# Reshaping a minibinder against ribosomal protein uL18

The target was uL18, a protein of the large ribosomal subunit. Its site combined an arginine-rich helix, the exposed face of a beta sheet and the adjoining loops.

Target sequence: MISKPDKNKTRQRRHARVRGKISGTAERPRLNVYRSNKNIYAQVIDDVEGVTLASASTLDSEVKGNNKTEKAASVGEVVAKRAAEKKIVDVVFDRGGYLYHGRVQALAEAARENGLKF

Starting binder, 90 residues: SEEEAAEDEEYADDRLALMSGLFGGNPALRRSFKELLLSWIRAPEAPNEDEVLAGVRRIAAEHGVTDKQVITAIIIKMLMFADLVEADRQ

Predicted structure:
């Protein structure tokens, strides 16, 4: 039987992964994407303060579309408009480890079309 | 063991620090999300998306959190933490 995983190494690895994602600021927040099989989520984050300045997802009633890709574009539109209400224009795009195609691409392109610069 | 419980507490506190701005300085709200995360760490399986959504919505309702953008932000963070809990079991 292989011995149990070393808890200290596992904990250190978990800490490193979490801490390595701090990149957004109040001046240039991070546009982050989380994608599941059912939903796609976007948030505009000030990583320094640990606060989300705007968010949107396929759970929002405002999000429309006939398929997952169209709904992803709608999420990008909604999050961009919500960011604009807080005068946010310049962001750093964080595709969340996903490839830039499909739903992620549709969201990002719609966000650009609706005012975000990245 | 007591050592394992202390490690779980440290793990949870480290994650919750990354989202501290979402709690609005409300320690009871933070504590409820800490308890939720601890329950995931100690459970036989990590939560699925629906379980995460249900847990966040329950706590939000208990504390009177109604801002949908805040709730979505918390959902996203808790989904990411659930992914980490799942990854650590492997």
């Amino acid at each position: 039987m292989i011995s149990k995983p070393d808890k200290n190494k596992t904990r250190q690895r978990r800490h490193a992964r979490v801490r390595g994602k701090i990149s957004g600021t109040a001046e240039r927040p991070r546009l982050n994407v989380y994608r599941s099989n059912k939903n796609i989520y976007a948030q505009v984050i000030d990583d320094v303060e640990g606060v989300t300045l705007a968010s949107a997802s396929t759970l929002d009633s405002e999000v429309k579309g006939n398929n997952k890709t169209e709904k992803a574009a709608s999420v990008g539109e909604v999050v961009a408009k919500r960011a604009a209400e807080k005068k946010i224009v310049d962001v750093v795009f964080d595709r969340g480890g996903y490839l830039y195609h499909g739903r992620v691409q549709a969201l990002a392109e719609a966000a650009r079309e609706n005012g975000l610069k990245f | 063991s007591e050592e394992e419980a202390a490690e779980d507490e440290e793990y949870a506190d480290d994650r919750l620090a990354l989202m501290s701005g979402l709690f609005g300085g409300n320690p009871a709200l933070r504590r409820s999300f800490k308890e939720l995360l601890l329950s995931w760490i100690r459970a036989p399986e990590a939560p699925n998306e629906d379980e995460v959504l249900a847990g966040v919505r329950r706590i939000a309702a208990e504390h009177g959190v109604t801002d949908k953008q805040v709730i979505t932000a918390i959902i996203i963070k808790m989904l990411m933490f659930a992914d980490l809990v799942e990854a650590d079991r492997q």

The binder's first helix lay along the target's helix, its fourth crossed the sheet, and its third reached the loop around target Lys38. All structures here were computed, and the effects on binding are estimates that no experiment has checked. Each mutant was compared with the baseline, the best design up to that point.

## Alanine 73 to asparagine

Asparagine at position 73, in the fourth helix, was predicted to be damaging. Like alanine, it rested against target Thr52, and it added a hydrogen bond to target Ser55. However, binder Arg15 and Leu18 lost contacts with the target's helix, suggesting that the larger side chain shifted the binder.

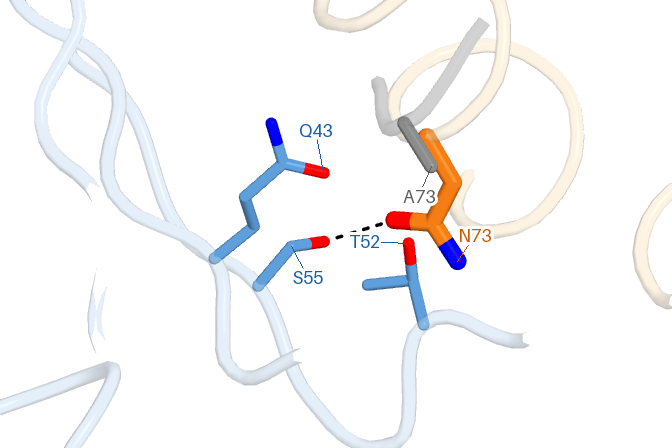
Alanine 73 (gray) to asparagine (orange), with target Gln43, Thr52 and Ser55 in blue. These views use one predicted model apiece and draw its polar contacts as dashes; the text follows the consensus of the predictions, so the two can differ.

## Arginine 57 to lysine

Lysine at position 57 was predicted to be tolerated, with no benefit to carry forward. The third-helix arginine had only grazed target Leu59, and lysine found no lasting partner, so little seemed to be at stake.

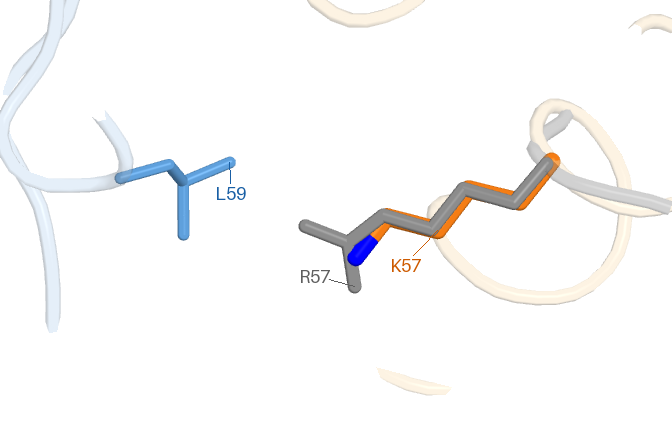
Arginine 57 to lysine, with target Leu59.

## Isoleucine 75 to leucine and alanine 87 to glutamine

These fourth-helix replacements left predicted affinity about level. Leu75 lay against target Tyr41 as its isomer had, and neither residue at position 87 held a steady contact.

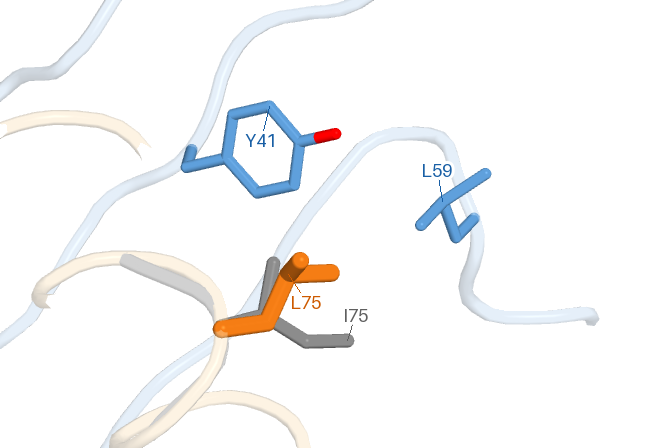
Isoleucine 75 to leucine, with target Tyr41 and Leu59.

## Tyrosine 11 to aspartate and glycine 21 to phenylalanine

This first-helix pair was predicted to be neutral. Asp11 traded packing against target Arg14 for a salt bridge. Phe21 traded a backbone hydrogen bond with target Gly50 for packing along target Gly50, Val51 and Thr52. The exchanges may have balanced out, and the starting design remained the baseline.

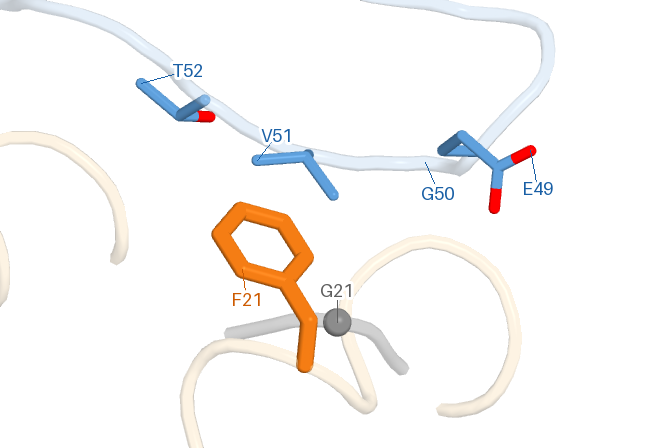
Glycine 21 to phenylalanine, with target Gly50, Val51 and Thr52.

## Methionine 80 to glutamine and alanine 87 to glutamate

Together, these fourth-helix replacements brought a predicted gain and became the baseline. Gln80 preserved methionine's packing against target Tyr34, while its amide added a hydrogen bond to target Asn32. Glu87, like alanine, had no stable partner. The contacts pointed toward Gln80, but neither replacement was tested alone.

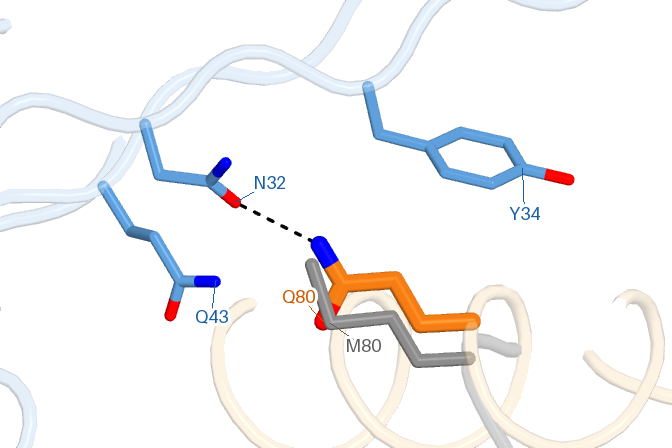
Methionine 80 to glutamine, with target Asn32, Tyr34 and Gln43.

## Leucine 18 to methionine and leucine 79 to phenylalanine

Predicted affinity was far lower for this mutant. Leu18, in the first helix, had brushed target Gly50, while Leu79, in the fourth, had nestled against target Tyr34 and Tyr41. A phenyl ring might have crowded those tyrosines, but the mutant could not be placed reliably, leaving the cause open.

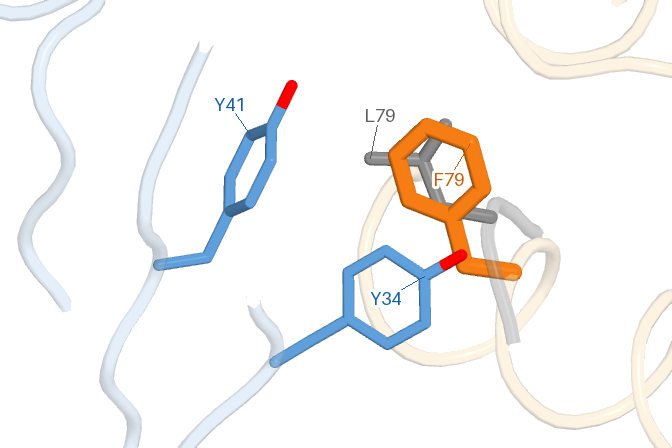
Leucine 79 to phenylalanine, with target Tyr34 and Tyr41.

## Aspartate 83 to serine

Serine at position 83 caused a large predicted loss. It retained the hydrogen bond to target Tyr34 but lacked aspartate's packing against that residue. Further along the fourth helix, binder Thr72 lost contact with target Ser55. Aspartate's size or charge apparently mattered beyond the hydrogen bond.

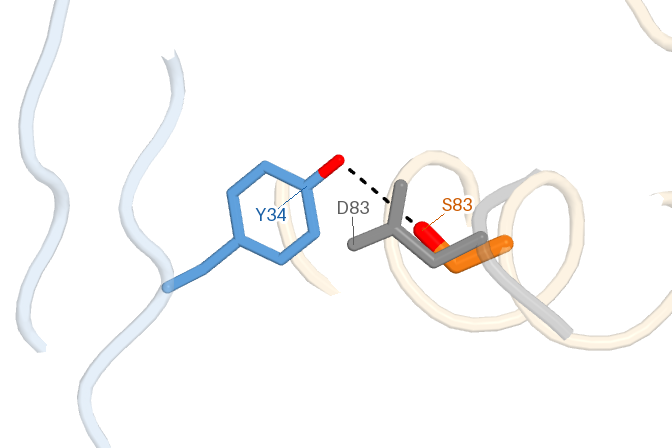
Aspartate 83 to serine, with target Tyr34.

## Glutamate 49 to tryptophan

Tryptophan at binder position 49 was predicted to be severely damaging. From the third helix, glutamate had hydrogen-bonded to target Ser36, Asn39 and Tyr41. A bulky indole probably could not reproduce that network, and the mutant had no dependable position on the target.

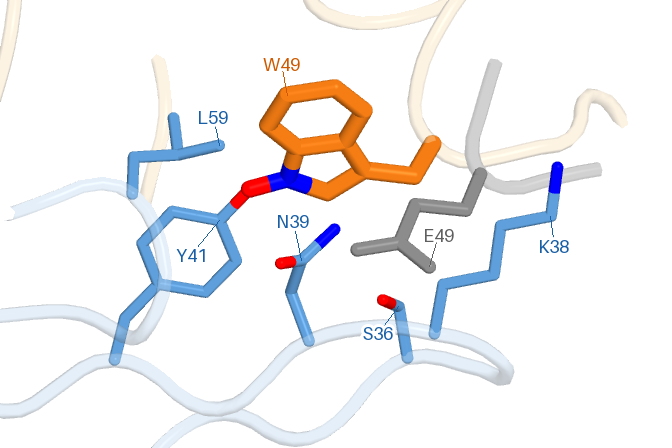
Glutamate 49 to tryptophan, with target Ser36, Asn39 and Tyr41.

## Leucine 22 to lysine and glutamine 69 to serine

This combination lowered predicted affinity sharply. In the first helix, Leu22 had leaned on target Thr52, which lysine only skimmed. In the fourth, Ser69 bonded to target Ser55 but lacked Gln69's backbone-mediated bonds. The hydrogen bonds from binder Gly21 to target Gly50 and binder Gln80 to target Asn32 also disappeared, suggesting wider loosening.

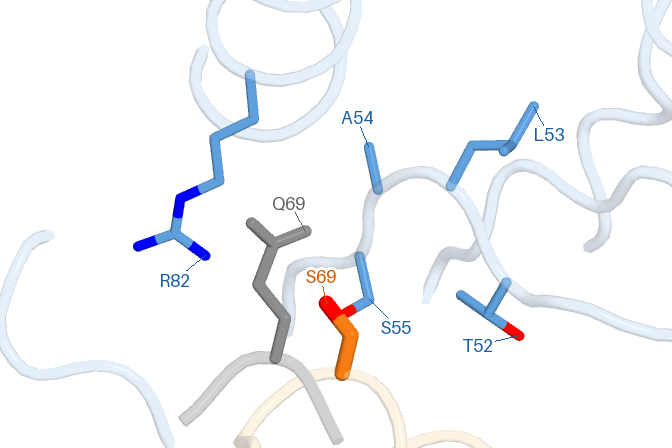
Glutamine 69 to serine, with target Thr52, Ser55 and Arg82.

## Glutamate 49 to glutamine and lysine 77 to alanine

A large predicted loss followed these replacements, and the binder's placement became uncertain. Ala77 removed a fourth-helix positive charge near target Arg30, which should have eased repulsion. Gln49 kept glutamate's shape without its charge, so the bonds to target Ser36, Asn39 and Tyr41 may have needed a carboxylate, although the two effects were not separated.

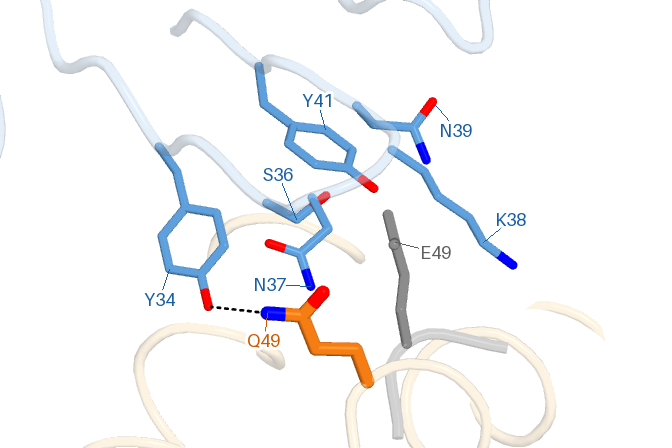
Glutamate 49 to glutamine, with target Ser36, Asn39 and Tyr41.

## Glutamate 7 to glutamine and leucine 79 to serine

Predicted affinity was lower with this pair. Gln7, in the first helix, let go of target Arg11. Ser79 still touched target Tyr34 but no longer reached target Tyr41, which also lost its bond to binder Glu49. Leucine's bulk may have supported the surrounding polar contacts.

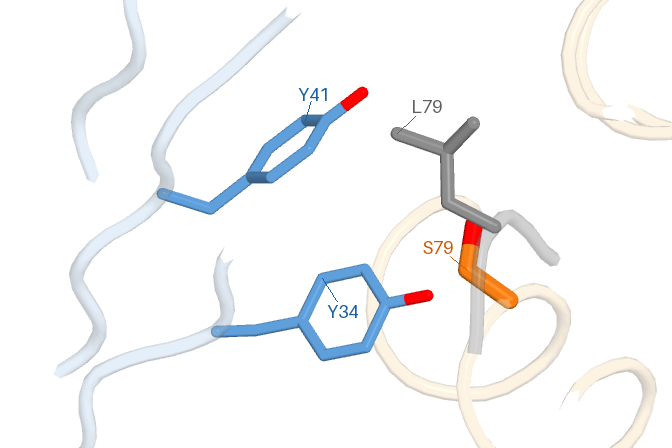
Leucine 79 to serine, with target Tyr34 and Tyr41.

## Arginine 15 to phenylalanine

Phenylalanine at position 15 was predicted to be highly advantageous, and it joined the baseline. Both side chains reached from the first helix to target Val18, but a neutral ring plausibly suited that hydrophobic spot, among the target's arginines, better than another positive charge. Binder Leu18 also gained packing against target Ile22, and the backbone of binder Leu84 bonded to target Arg17.

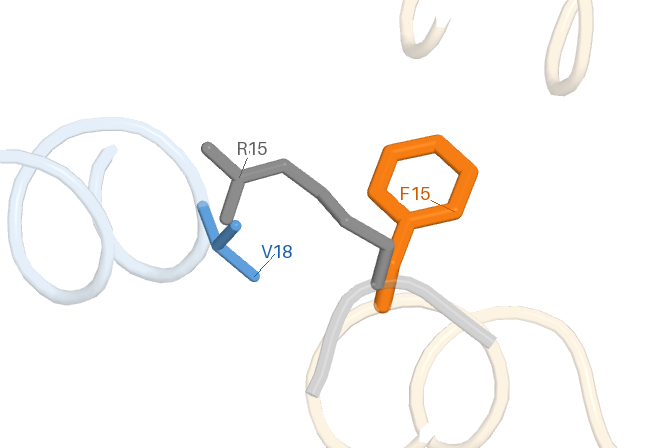
Arginine 15 to phenylalanine, with target Val18.

## Aspartate 14 to glutamate

Lengthening this first-helix acid was predicted to be tolerated, and the baseline stood. Glu14 kept the hydrogen bond to target His15 and added packing against target His15 and Val18. Binder Leu84 lost its bond to target Arg17, perhaps offsetting that addition.

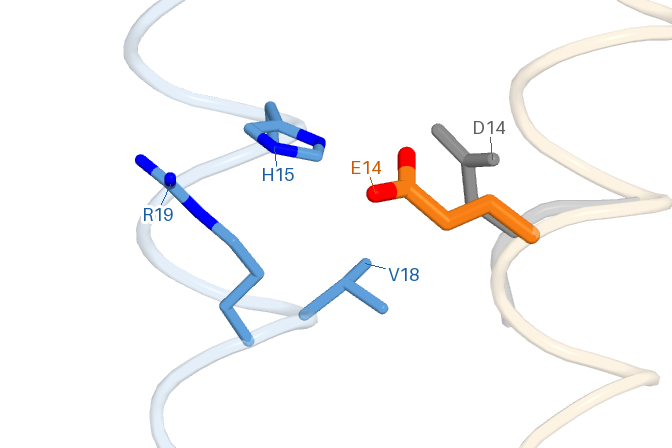
Aspartate 14 to glutamate, with target His15, Val18 and Arg19.

## Alanine 73 to leucine

With leucine at position 73, predicted affinity was much lower. Contact with target Thr52 survived, but binder Gly21 lost its backbone bonds to target Glu49 and Gly50, and binder Leu18 left target Ile22. As with asparagine, extra bulk here seemed to displace the first helix.

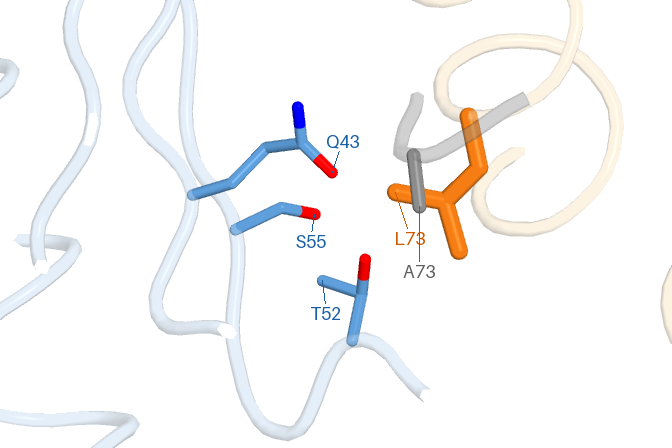
Alanine 73 to leucine, with target Gln43, Thr52 and Ser55.

## Glutamate 49 to tyrosine and leucine 84 to lysine

This mutant suffered a large predicted loss and yielded no trustworthy arrangement of the complex. Tyr49 removed the carboxylate facing target Ser36, Asn39 and Tyr41. Lys84 put a positive charge where leucine, in the fourth helix, had met target Arg17. Either could have been responsible.

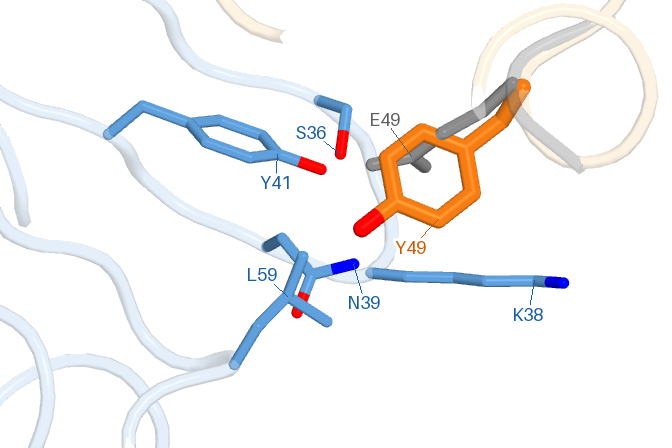
Glutamate 49 to tyrosine, overlaid on the earlier design's pose, with target Ser36, Asn39 and Tyr41.

## Glutamate 7 to tyrosine and glutamate 49 to histidine

Exchanging both acids for rings was predicted to be very damaging. Glu7 had only lightly touched target Lys7 and Arg14, making the hydrogen bonds of binder Glu49 the likelier cost. Without a credible placement for the mutant, that remained an inference.

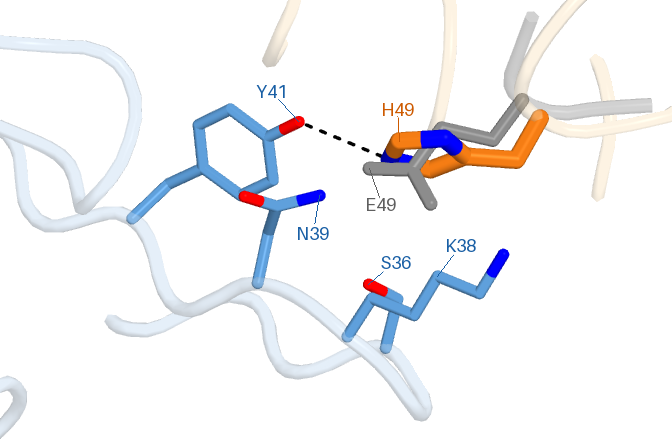
Glutamate 49 to histidine, with target Ser36, Asn39 and Tyr41.

## Glutamate 87 to aspartate

Aspartate at position 87 scarcely changed predicted affinity and was not retained. In this baseline, Glu87 formed a salt bridge with target Arg17. The shorter acid preserved it and also lay against the arginine, so either length appeared adequate.

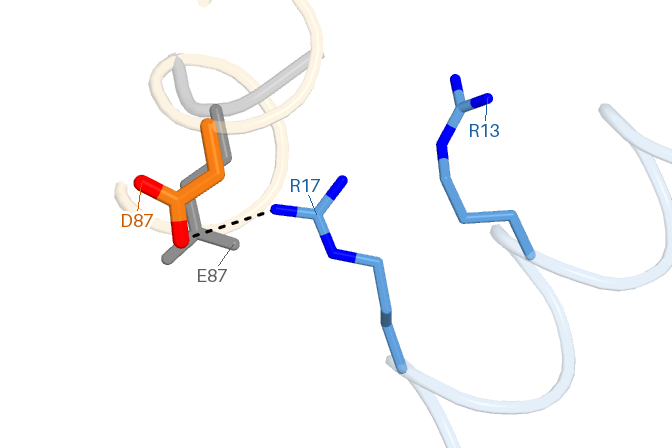
Glutamate 87 to aspartate, with target Arg13 and Arg17.

## Aspartate 50 to glutamate and alanine 73 to glycine

Predicted affinity was higher with these replacements, and both entered the baseline. Glu50, in the third helix, maintained the salt bridge to target Lys38. Gly73 only grazed target Gln43, Thr52 and Ser55. Elsewhere, binder Asp14 gained a salt bridge to target Arg19, while binder Glu10 and Asp88 settled against target His15 and Arg14, respectively. Removing a methyl group may have allowed a closer fit, consistent with the larger residues tried at 73, but Glu50 could also have contributed.

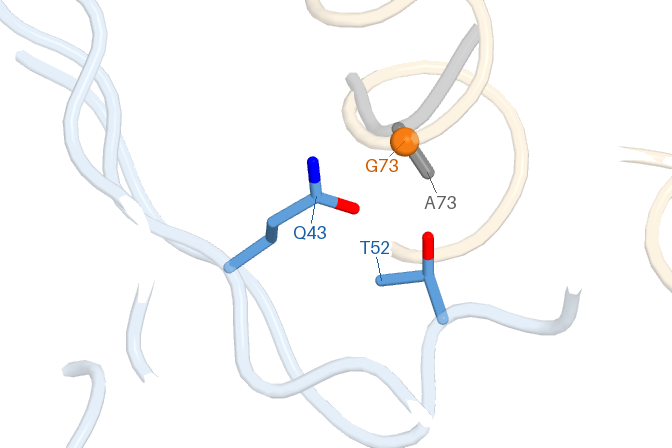
Alanine 73 to glycine, with target Gln43 and Thr52.

## Lysine 77 to tryptophan and glutamate 87 to threonine

This pair was predicted to be tolerated, without displacing the baseline. Trp77 removed the positive charge near target Arg30 and rested on target Ile45, while Thr87 gave up the salt bridge and packing with target Arg17. A benefit and a cost may have cancelled.

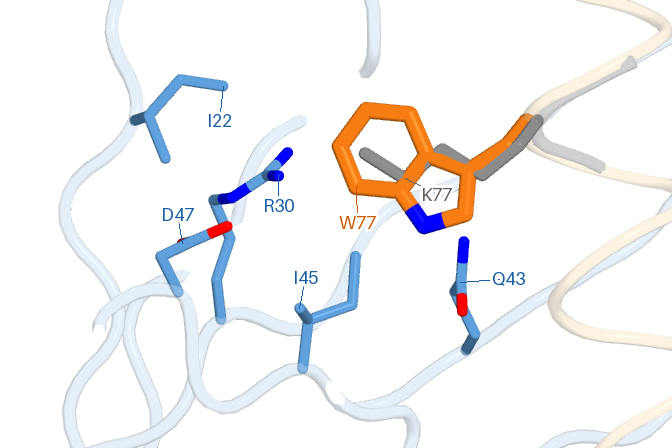
Lysine 77 to tryptophan, with target Ile22, Arg30 and Ile45.

## What uL18 wants from a binder

The best design combined arginine 15 to phenylalanine, aspartate 50 to glutamate, alanine 73 to glycine, methionine 80 to glutamine and alanine 87 to glutamate. Its predicted affinity was far higher than at the start, and its interface was modelled with confidence.

Final binder: SEEEAAEDEEYADDFLALMSGLFGGNPALRRSFKELLLSWIRAPEAPNEEEVLAGVRRIAAEHGVTDKQVITGIIIKMLQFADLVEEDRQ

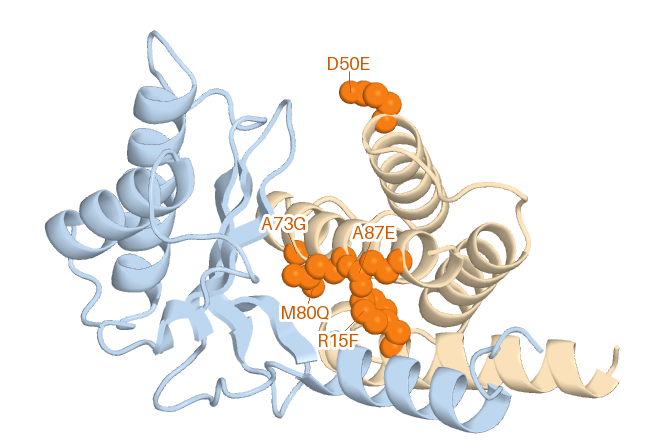
The final complex, with the target pale blue, the binder pale orange and side chains differing from the start as orange spheres.

Along the target's helix, the predictions favored hydrophobic Phe15 and Leu18 over the patch formed by target Val18 and Ile22, with acids at binder positions 14, 87 and 88 facing the arginines. At the loop, they favored an acid at 50 for target Lys38 and, especially, binder Glu49 for target Ser36, Asn39 and Tyr41. Every mutant lacking that glutamate showed a large predicted loss, although only tryptophan was tested alone.

Across the sheet, the preferred binder offered aliphatic residues at 75, 76 and 79 to the target's tyrosines, with Gln80 and Asp83 combining packing and hydrogen bonding. Position 73 stayed small, while binder Gly21, Leu22 and Gln69 held the target's backbone around Gly50 and Ser55.

The predictions argued against bulk at binder position 73, serine at 83 and replacing Glu49. Less directly, paired replacements cautioned against phenylalanine or serine at 79, and against lysine at 22 with serine at 69. An added local contact brought no predicted gain by itself when contacts elsewhere gave way.